The target is a helix-turn-helix DNA binding domain protein: MAGLKWIRLETTLFENPKLLYLQEDKQYRTIVSYLQGMCYSGRHGLAGFVPKAALRVIGATQSDATRLVREGLWNPAPGGWQINGWDEYQLSNEEAVRRSEKAKKAAAARWAQRNGRQFDDLSI

The starting design is a 73-residue minibinder: SSLSESNRQWLRRQVAILADIMFGAGYSPEQIPDLAGYLFAGDVADADDPEQKRQVAEIIAEVVRENEEARRQ

In silico complex, binder last:
């Protein structure tokens, strides 16, 4: 299991013109399918790939998938779809891991610098 | 440690938008928090900070309830 605990999104997710168009067109289930596809791909370490079998798991229909391709949010790929612009929303699985580890080190350094010897792991 | 006020406000805005979309798609309120957490917690909270994780969960639940109540009006 190589998925992410959380995915990391750019702060402009809901400002994406393609998503705004779907929202204006009241295609809410299609938007949810897109978001669930992002989470599925991230959880399973697929770097933006959404397998065809995953539609059933995420509650998406073939109609949702067709609409996502038409709007340029998904691209057809062997065995499923690739989320277009995956790098812009979050890092690849390997890059996400590297950034997460770097962020942890930076946070620990800030704690040590700010609080001196506050580091005591008392979490139980 | 506590979430910053700007992170709290940002999270509230994202969850409100997500809730509007999911209610529009016919989802029930109990289906929203898991997705909201997956999408947004990493942008506002340290995964190794239990207090920040708790605050994220609390904010998500609060916004979902507020959004649900507003939609019945």
């Amino acid at each position: 299991m190589a998925g992410l605990k959380w995915i990391r999104l750019e702060t402009t997710l809901f400002e994406n013109p393609k998503l705004l168009y779907l929202q204006e067109d009241k295609q809410y289930r299609t938007i949810v399918s897109y978001l669930q596809g992002m989470c599925y791909s991230g959880r399973h370490g697929l770097a933006g790939f959404v397998p065809k079998a995953a539609l059933r798991v995420i509650g998406a229909t073939q109609s949702d998938a067709t609409r996502l391709v038409r709007e340029g949010l998904w691209n057809p790929a062997p065995g499923g779809w690739q989320i277009n612009g995956w790098d812009e929303y979050q890092l690849s699985n390997e890059e996400a891991v590297r950034r997460s580890e770097k962020a942890k080190k930076a946070a620990a350094a800030r704690w040590a610098q700010r609080n001196g010897r506050q580091f005591d792991d008392l979490s139980i | 440690s506590s979430l910053s006020e700007s992170n709290r406000q940002w999270l509230r805005r994202q969850v409100a938008i997500l809730a509007d979309i999911m209610f529009g798609a016919g989802y029930s309120p109990e289906q929203i928090p898991d997705l909201a957490g997956y999408l947004f917690a990493g942008d506002v909270a340290d995964a190794d900070d239990p207090e920040q994780k708790r605050q994220v969960a609390e904010i998500i639940a609060e916004v979902v309830r507020e959004n649900e109540e507003a939609r019945r009006q």

The site combines a target loop, including Lys5, Trp6, Leu9 and Thr11, with a helical surface where Phe14, Tyr28, Ile31, Val32, Leu35 and Cys39 lie among polar residues such as Gln36 and Arg43. All structures and binding effects here are computed rather than measured, and they may be mistaken. Each mutant is made from and compared with the incumbent, the best design so far.

## Positions 21 and 34

How does Ile21 to Val with Asp34 to Phe affect binding? Predicted binding is greatly reduced. In the starting design, Ile21 on binder helix 1 nestles against target Phe14, Gln23, Tyr28 and Ile31, while Asp34 on helix 2 forms a salt bridge with target Arg43. The mutant cannot be placed reliably. Thinner packing, the missing charge or both could be responsible.

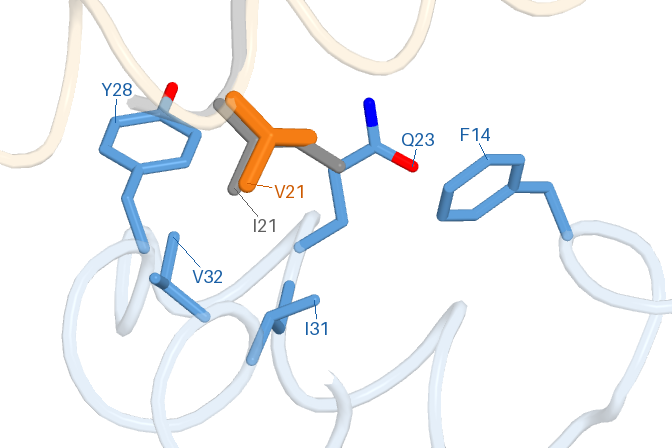
Ile21 to Val, with the old side chain gray, the new one orange, and target Phe14, Gln23, Tyr28, Ile31 and Val32 blue. Here and below, any dashes link polar atoms that lie close in one sampled model; a bond that most other predictions lack is treated as absent in the text.

## Glutamine at 35

What word describes the effect of Leu35 to Gln? Decline, and the predicted drop is steep. The binder's Leu35, on helix 2, rests against the target's Leu35, Gln36 and Cys39. With glutamine, no dependable binding arrangement emerges, perhaps because a polar amide is costly to bury on this largely nonpolar patch.

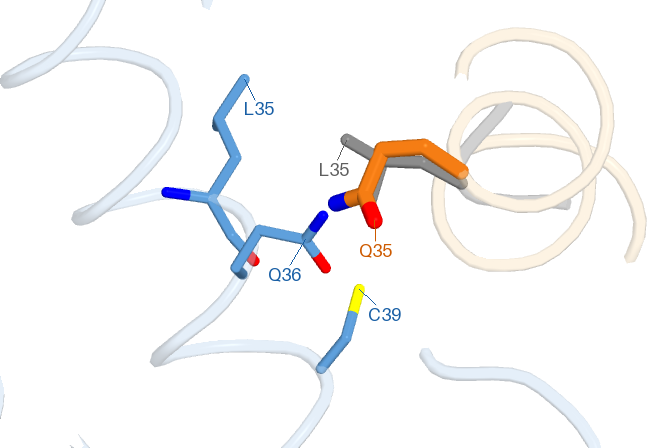
Leu35 to Gln, overlaid on the earlier pose beside target Leu35, Gln36 and Cys39.

## Arginine at 35

Is Leu35 to Arg a gain, a loss or neutral? A large predicted loss. The mutant's position on the target is again uncertain. Both an amide and a long, charged side chain fare badly in place of leucine, which suggests that this spot needs hydrophobic packing.

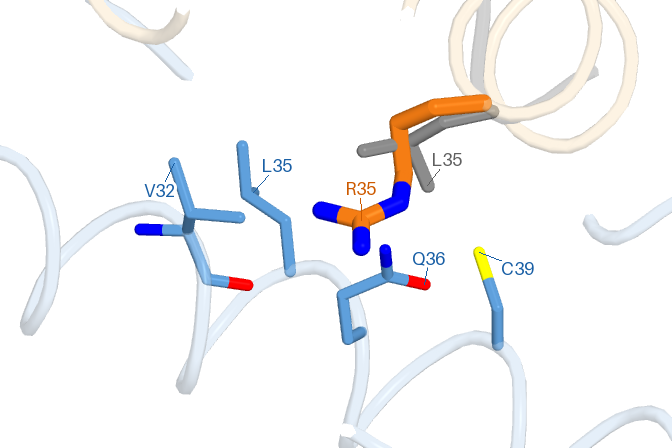
Leu35 to Arg, overlaid on the earlier pose beside target Val32, Leu35, Gln36 and Cys39.

## Leucine at 27

Is Tyr27 to Leu a good idea for binding? A bad idea, as predicted binding drops. Like tyrosine, leucine reaches target Val32 from the loop after binder helix 1, but the binder shifts and its Met22 loses contact with that valine. The broad aromatic ring may seat this region better.

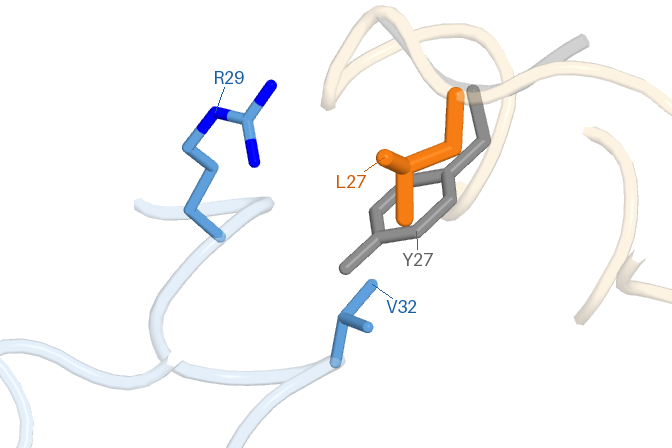
Tyr27 to Leu, near target Arg29 and Val32.

## Positions 25 and 38

What does Ala25 to Val with Tyr38 to Gln do to binding? It is predicted to weaken sharply, leaving the starting design as the incumbent. Ala25 on binder helix 1 lies against target Tyr28 and Arg29. Tyr38 on helix 2 touches target Cys39 and Arg43, and its backbone hydrogen-bonds to that of target Ile7. The mutant yields no trustworthy complex. Branched valine might crowd the alanine's space, but the two substitutions cannot be judged separately.

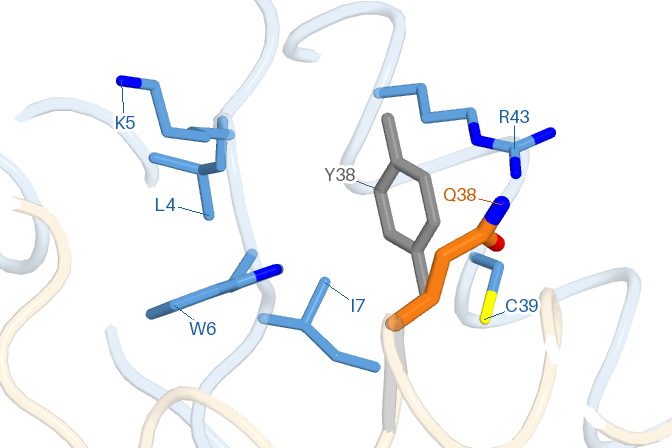
Tyr38 to Gln, overlaid on the earlier pose near target Trp6, Ile7, Cys39 and Arg43.

## Asparagine at 41

What is predicted for Ala41 to Asn? Improvement, and this mutant becomes the incumbent. Neither residue holds a steady contact with the target from this position in binder helix 2. The binder settles differently, but the contacts do not explain the gain.

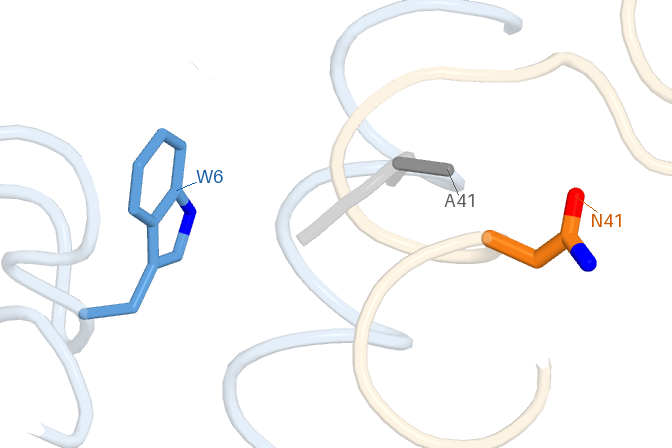
Ala41 to Asn, shown with target Trp6.

## Positions 38 and 43

Does Tyr38 to Gln with Asp43 to Asn count as gain, loss or neutral? A predicted gain, so both helix 2 substitutions join Asn41 in the incumbent. Binder Tyr38 lies against target Cys39, Gly42 and Arg43, whereas glutamine keeps the Cys39 contact and hydrogen-bonds to Arg43. Binder Asp43 has no steady partner, but asparagine, whose amide can donate a hydrogen bond, touches target Leu9 and bonds to its backbone.

As the binder shifts, its Trp10 gains packing and a backbone hydrogen bond at target Thr11, and its Leu39 meets target Leu9. Binder Leu18 leaves target Phe14, Met22 leaves target Val32, and Asp34 loses its salt bridge to target Arg43. A closer fit along the target loop may outweigh these losses, though neither substitution can take the credit alone.

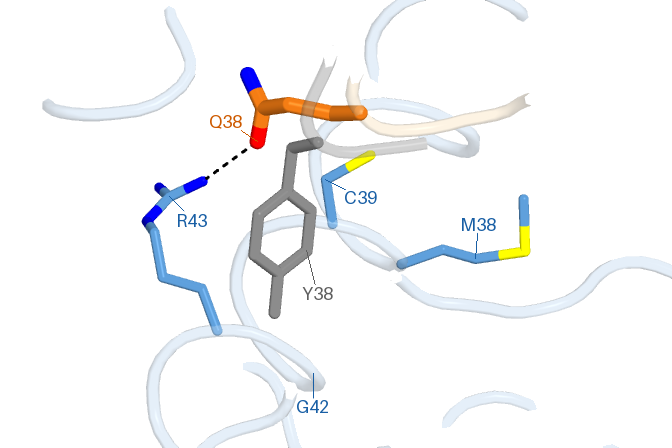
Tyr38 to Gln, beside target Met38, Cys39, Gly42 and Arg43.

## Glycine at 41

Good idea or bad: Asn41 to Gly? Bad, since modelled affinity falls. In the incumbent, Asn41 now rests on target Trp6. Glycine only grazes that ring, although binder Met22 regains target Val32. Having no side chain at all may leave this part of helix 2 too flexible.

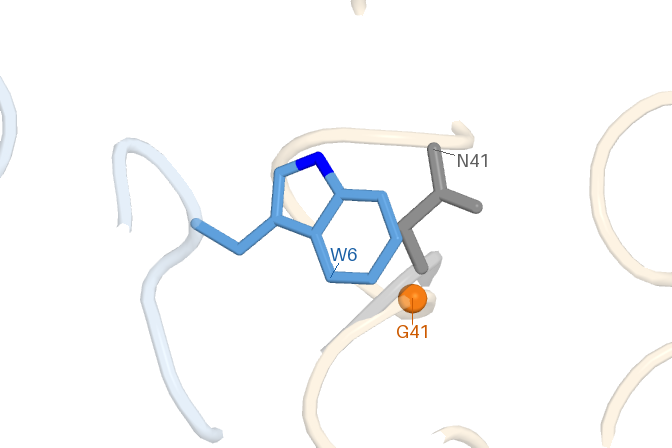
Asn41 to Gly, next to target Trp6.

## Positions 41 and 46

What happens to binding with Asn41 to Met and Asp46 to Ile? Predicted binding is essentially unaltered, and the incumbent stays. Target Trp6 loses its contact with binder Asn41 and its faint one with Asp46, in the following loop, and neither replacement finds a steady partner. Binder Ala45 and Lys53 also leave the ring. The contacts do not explain why this costs so little.

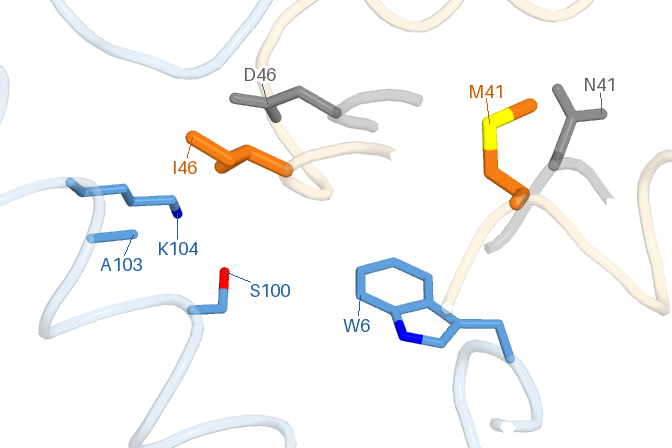
Asn41 to Met and Asp46 to Ile, with target Trp6, Ser100, Ala103 and Lys104.

## Serine at 47

Gain, loss or neutral for Ala47 to Ser? Neutral in the prediction, so alanine stays. Both small side chains sit against target Trp6 from the binder's loop, and the added hydroxyl seems to be tolerated without contributing.

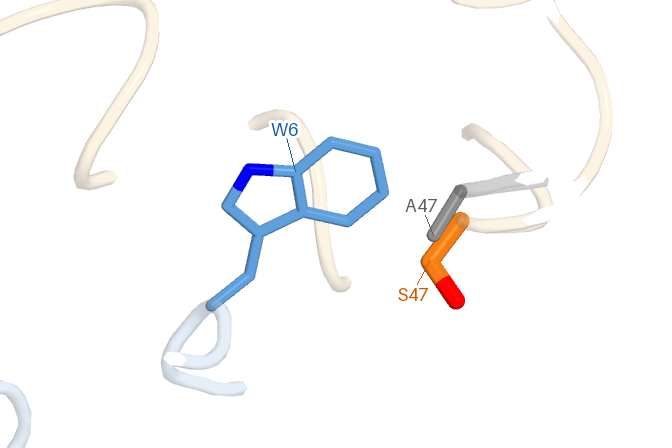
Ala47 to Ser, beside target Trp6.

## Valine at 27

Is Tyr27 to Val a good move? No, binding is expected to drop. Tyrosine leans on target Val32, which the shorter valine scarcely reaches from the binder's loop. Together with the leucine mutant, this suggests that hydrophobicity alone is insufficient and that the ring's size or shape matters.

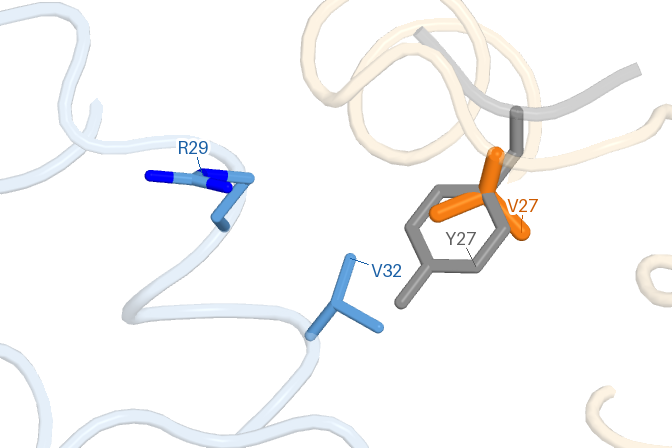
Tyr27 to Val, near target Arg29 and Val32.

## Glutamine at 48

How does binding respond to Asp48 to Gln? Computed binding is about the same, and aspartate is kept. This binder loop residue pairs with target Lys104 in the starting design, but it has no lasting partner in the incumbent. Glutamine finds none either, so there is probably little to lose.

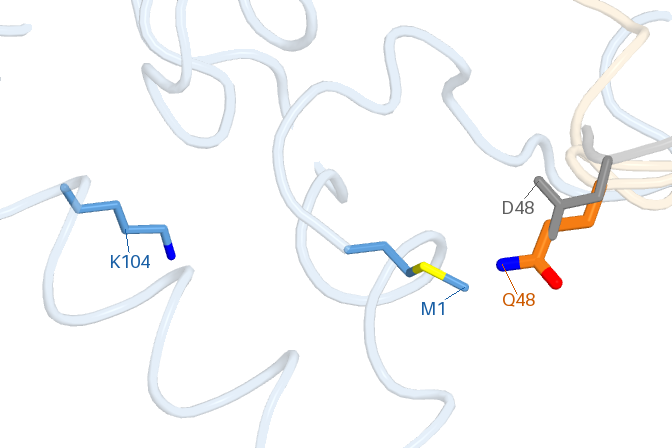
Asp48 to Gln, with target Met1 and Lys104.

## Glutamate at 53

Which word fits the prediction for Lys53 to Glu? Improvement, and Glu53 is carried forward. Lysine on binder helix 3 puts a positive charge close to target Lys5. Glutamate forms a salt bridge with Lys5 and preserves the packing against target Trp6. Replacing repulsion with attraction is the likely benefit.

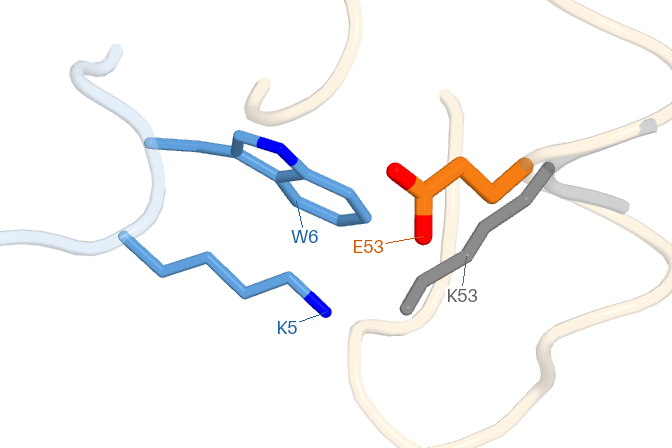
Lys53 to Glu, beside target Lys5 and Trp6.

## Tryptophan at 43

Is Asn43 to Trp best labelled gain, loss or neutral? A predicted loss. Asparagine's packing and backbone hydrogen bond at target Leu9 give way to tryptophan contacts with target Thr11 and Ser92. The binder moves, bringing its Leu35 against the target's Leu35. However, its Trp10 loses the bond to target Thr11, its Leu39 leaves target Leu9, and its Ala45 leaves target Trp6. The bulky ring appears to disturb the fit along the target loop.

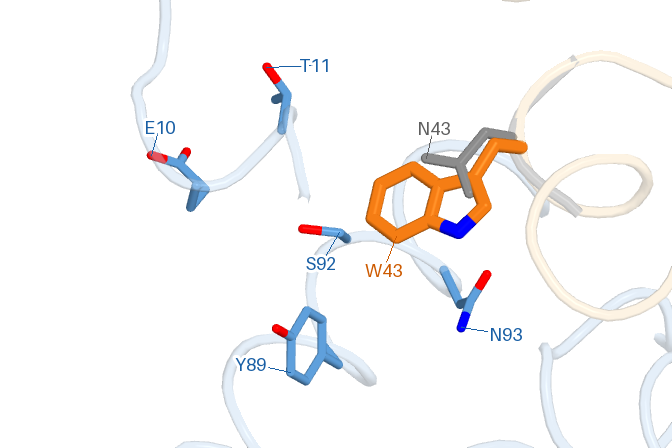
Asn43 to Trp, with the old binder overlaid on the new pose near target Glu10, Thr11, Tyr89, Ser92 and Asn93.

## Valine at 39

Is Leu39 to Val a good or bad idea? Bad, as predicted affinity falls. From binder helix 2, leucine spans target Leu9, Leu35 and Cys39, whereas valine touches only target Ile7 and Leu9. It seems too short to bridge the target's loop and helix.

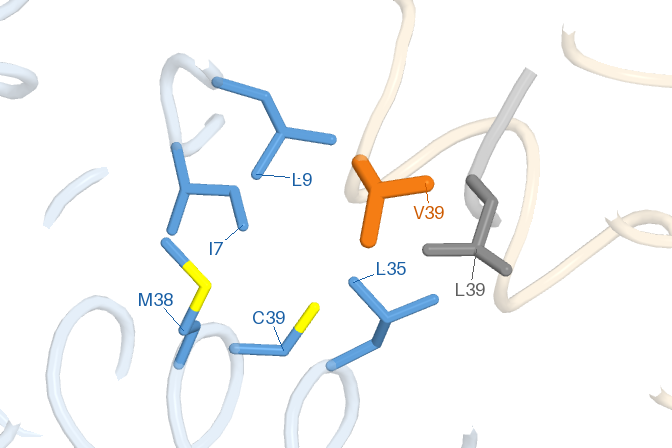
Leu39 to Val, among target Ile7, Leu9, Leu35, Met38 and Cys39.

## Positions 21 and 41

What is the consequence of Ile21 to Arg with Asn41 to Ser? Predicted binding is much reduced. The incumbent's Ile21 fits among target Phe14, Gln23, Tyr28 and Ile31, and its Asn41 touches target Trp6. No reliable placement is found for the mutant. A charge in that mostly hydrophobic pocket is a plausible cause, though serine may contribute.

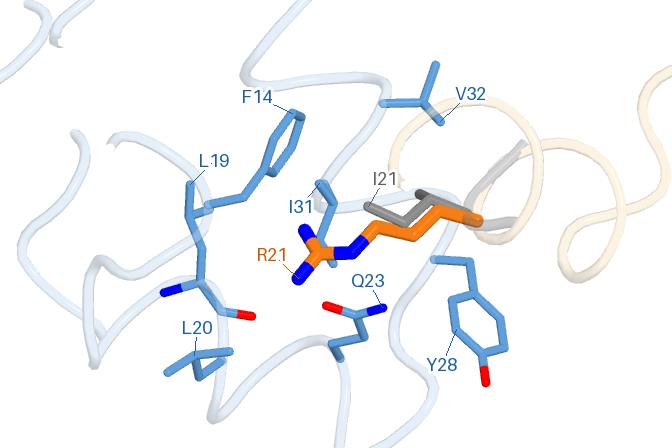
Ile21 to Arg, overlaid on the earlier pose among target Phe14, Gln23, Tyr28 and Ile31.

## The design and its target

The best design carries Tyr38 to Gln, Ala41 to Asn, Asp43 to Asn and Lys53 to Glu. Its interface is confidently modelled, and it is predicted to bind far better than the start: SSLSESNRQWLRRQVAILADIMFGAGYSPEQIPDLAGQLFNGNVADADDPEQERQVAEIIAEVVRENEEARRQ

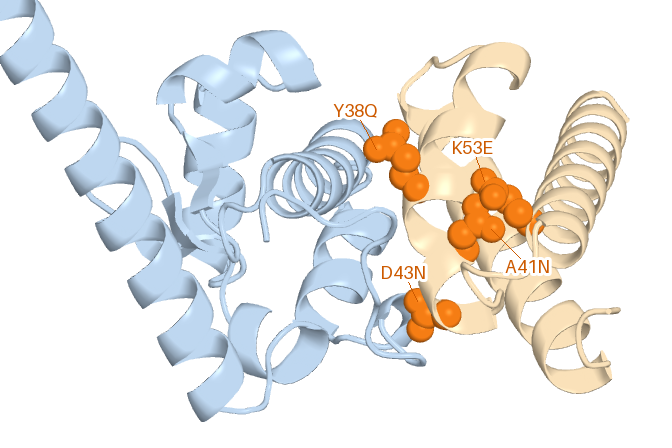
The whole final complex, with the target pale blue, the binder pale orange, and side chains that differ from the start as orange spheres.

The predictions favor a hydrophobic center on the binder: isoleucine at 21 against target Phe14 and its neighbors, an aromatic ring at 27 over target Val32, and leucines at 35 and 39. Binder Trp10, Ile17, Ala25 and Phe40 add packing, though none of these, nor Ile21, is varied alone.

Around that center, they favor matched polar groups. These are Gln38 and Asn43 as a pair, bonding to target Arg43 and the Leu9 backbone, and a negative charge at 53 facing target Lys5. Asparagine is also favored at 41, for less clear reasons, while loop positions 47 and 48 tolerate modest changes.

The predictions argue against polar or charged residues at binder position 35, smaller aliphatic side chains at 27 or 39, glycine at 41, a bulky ring at 43, and a positive charge beside target Lys5.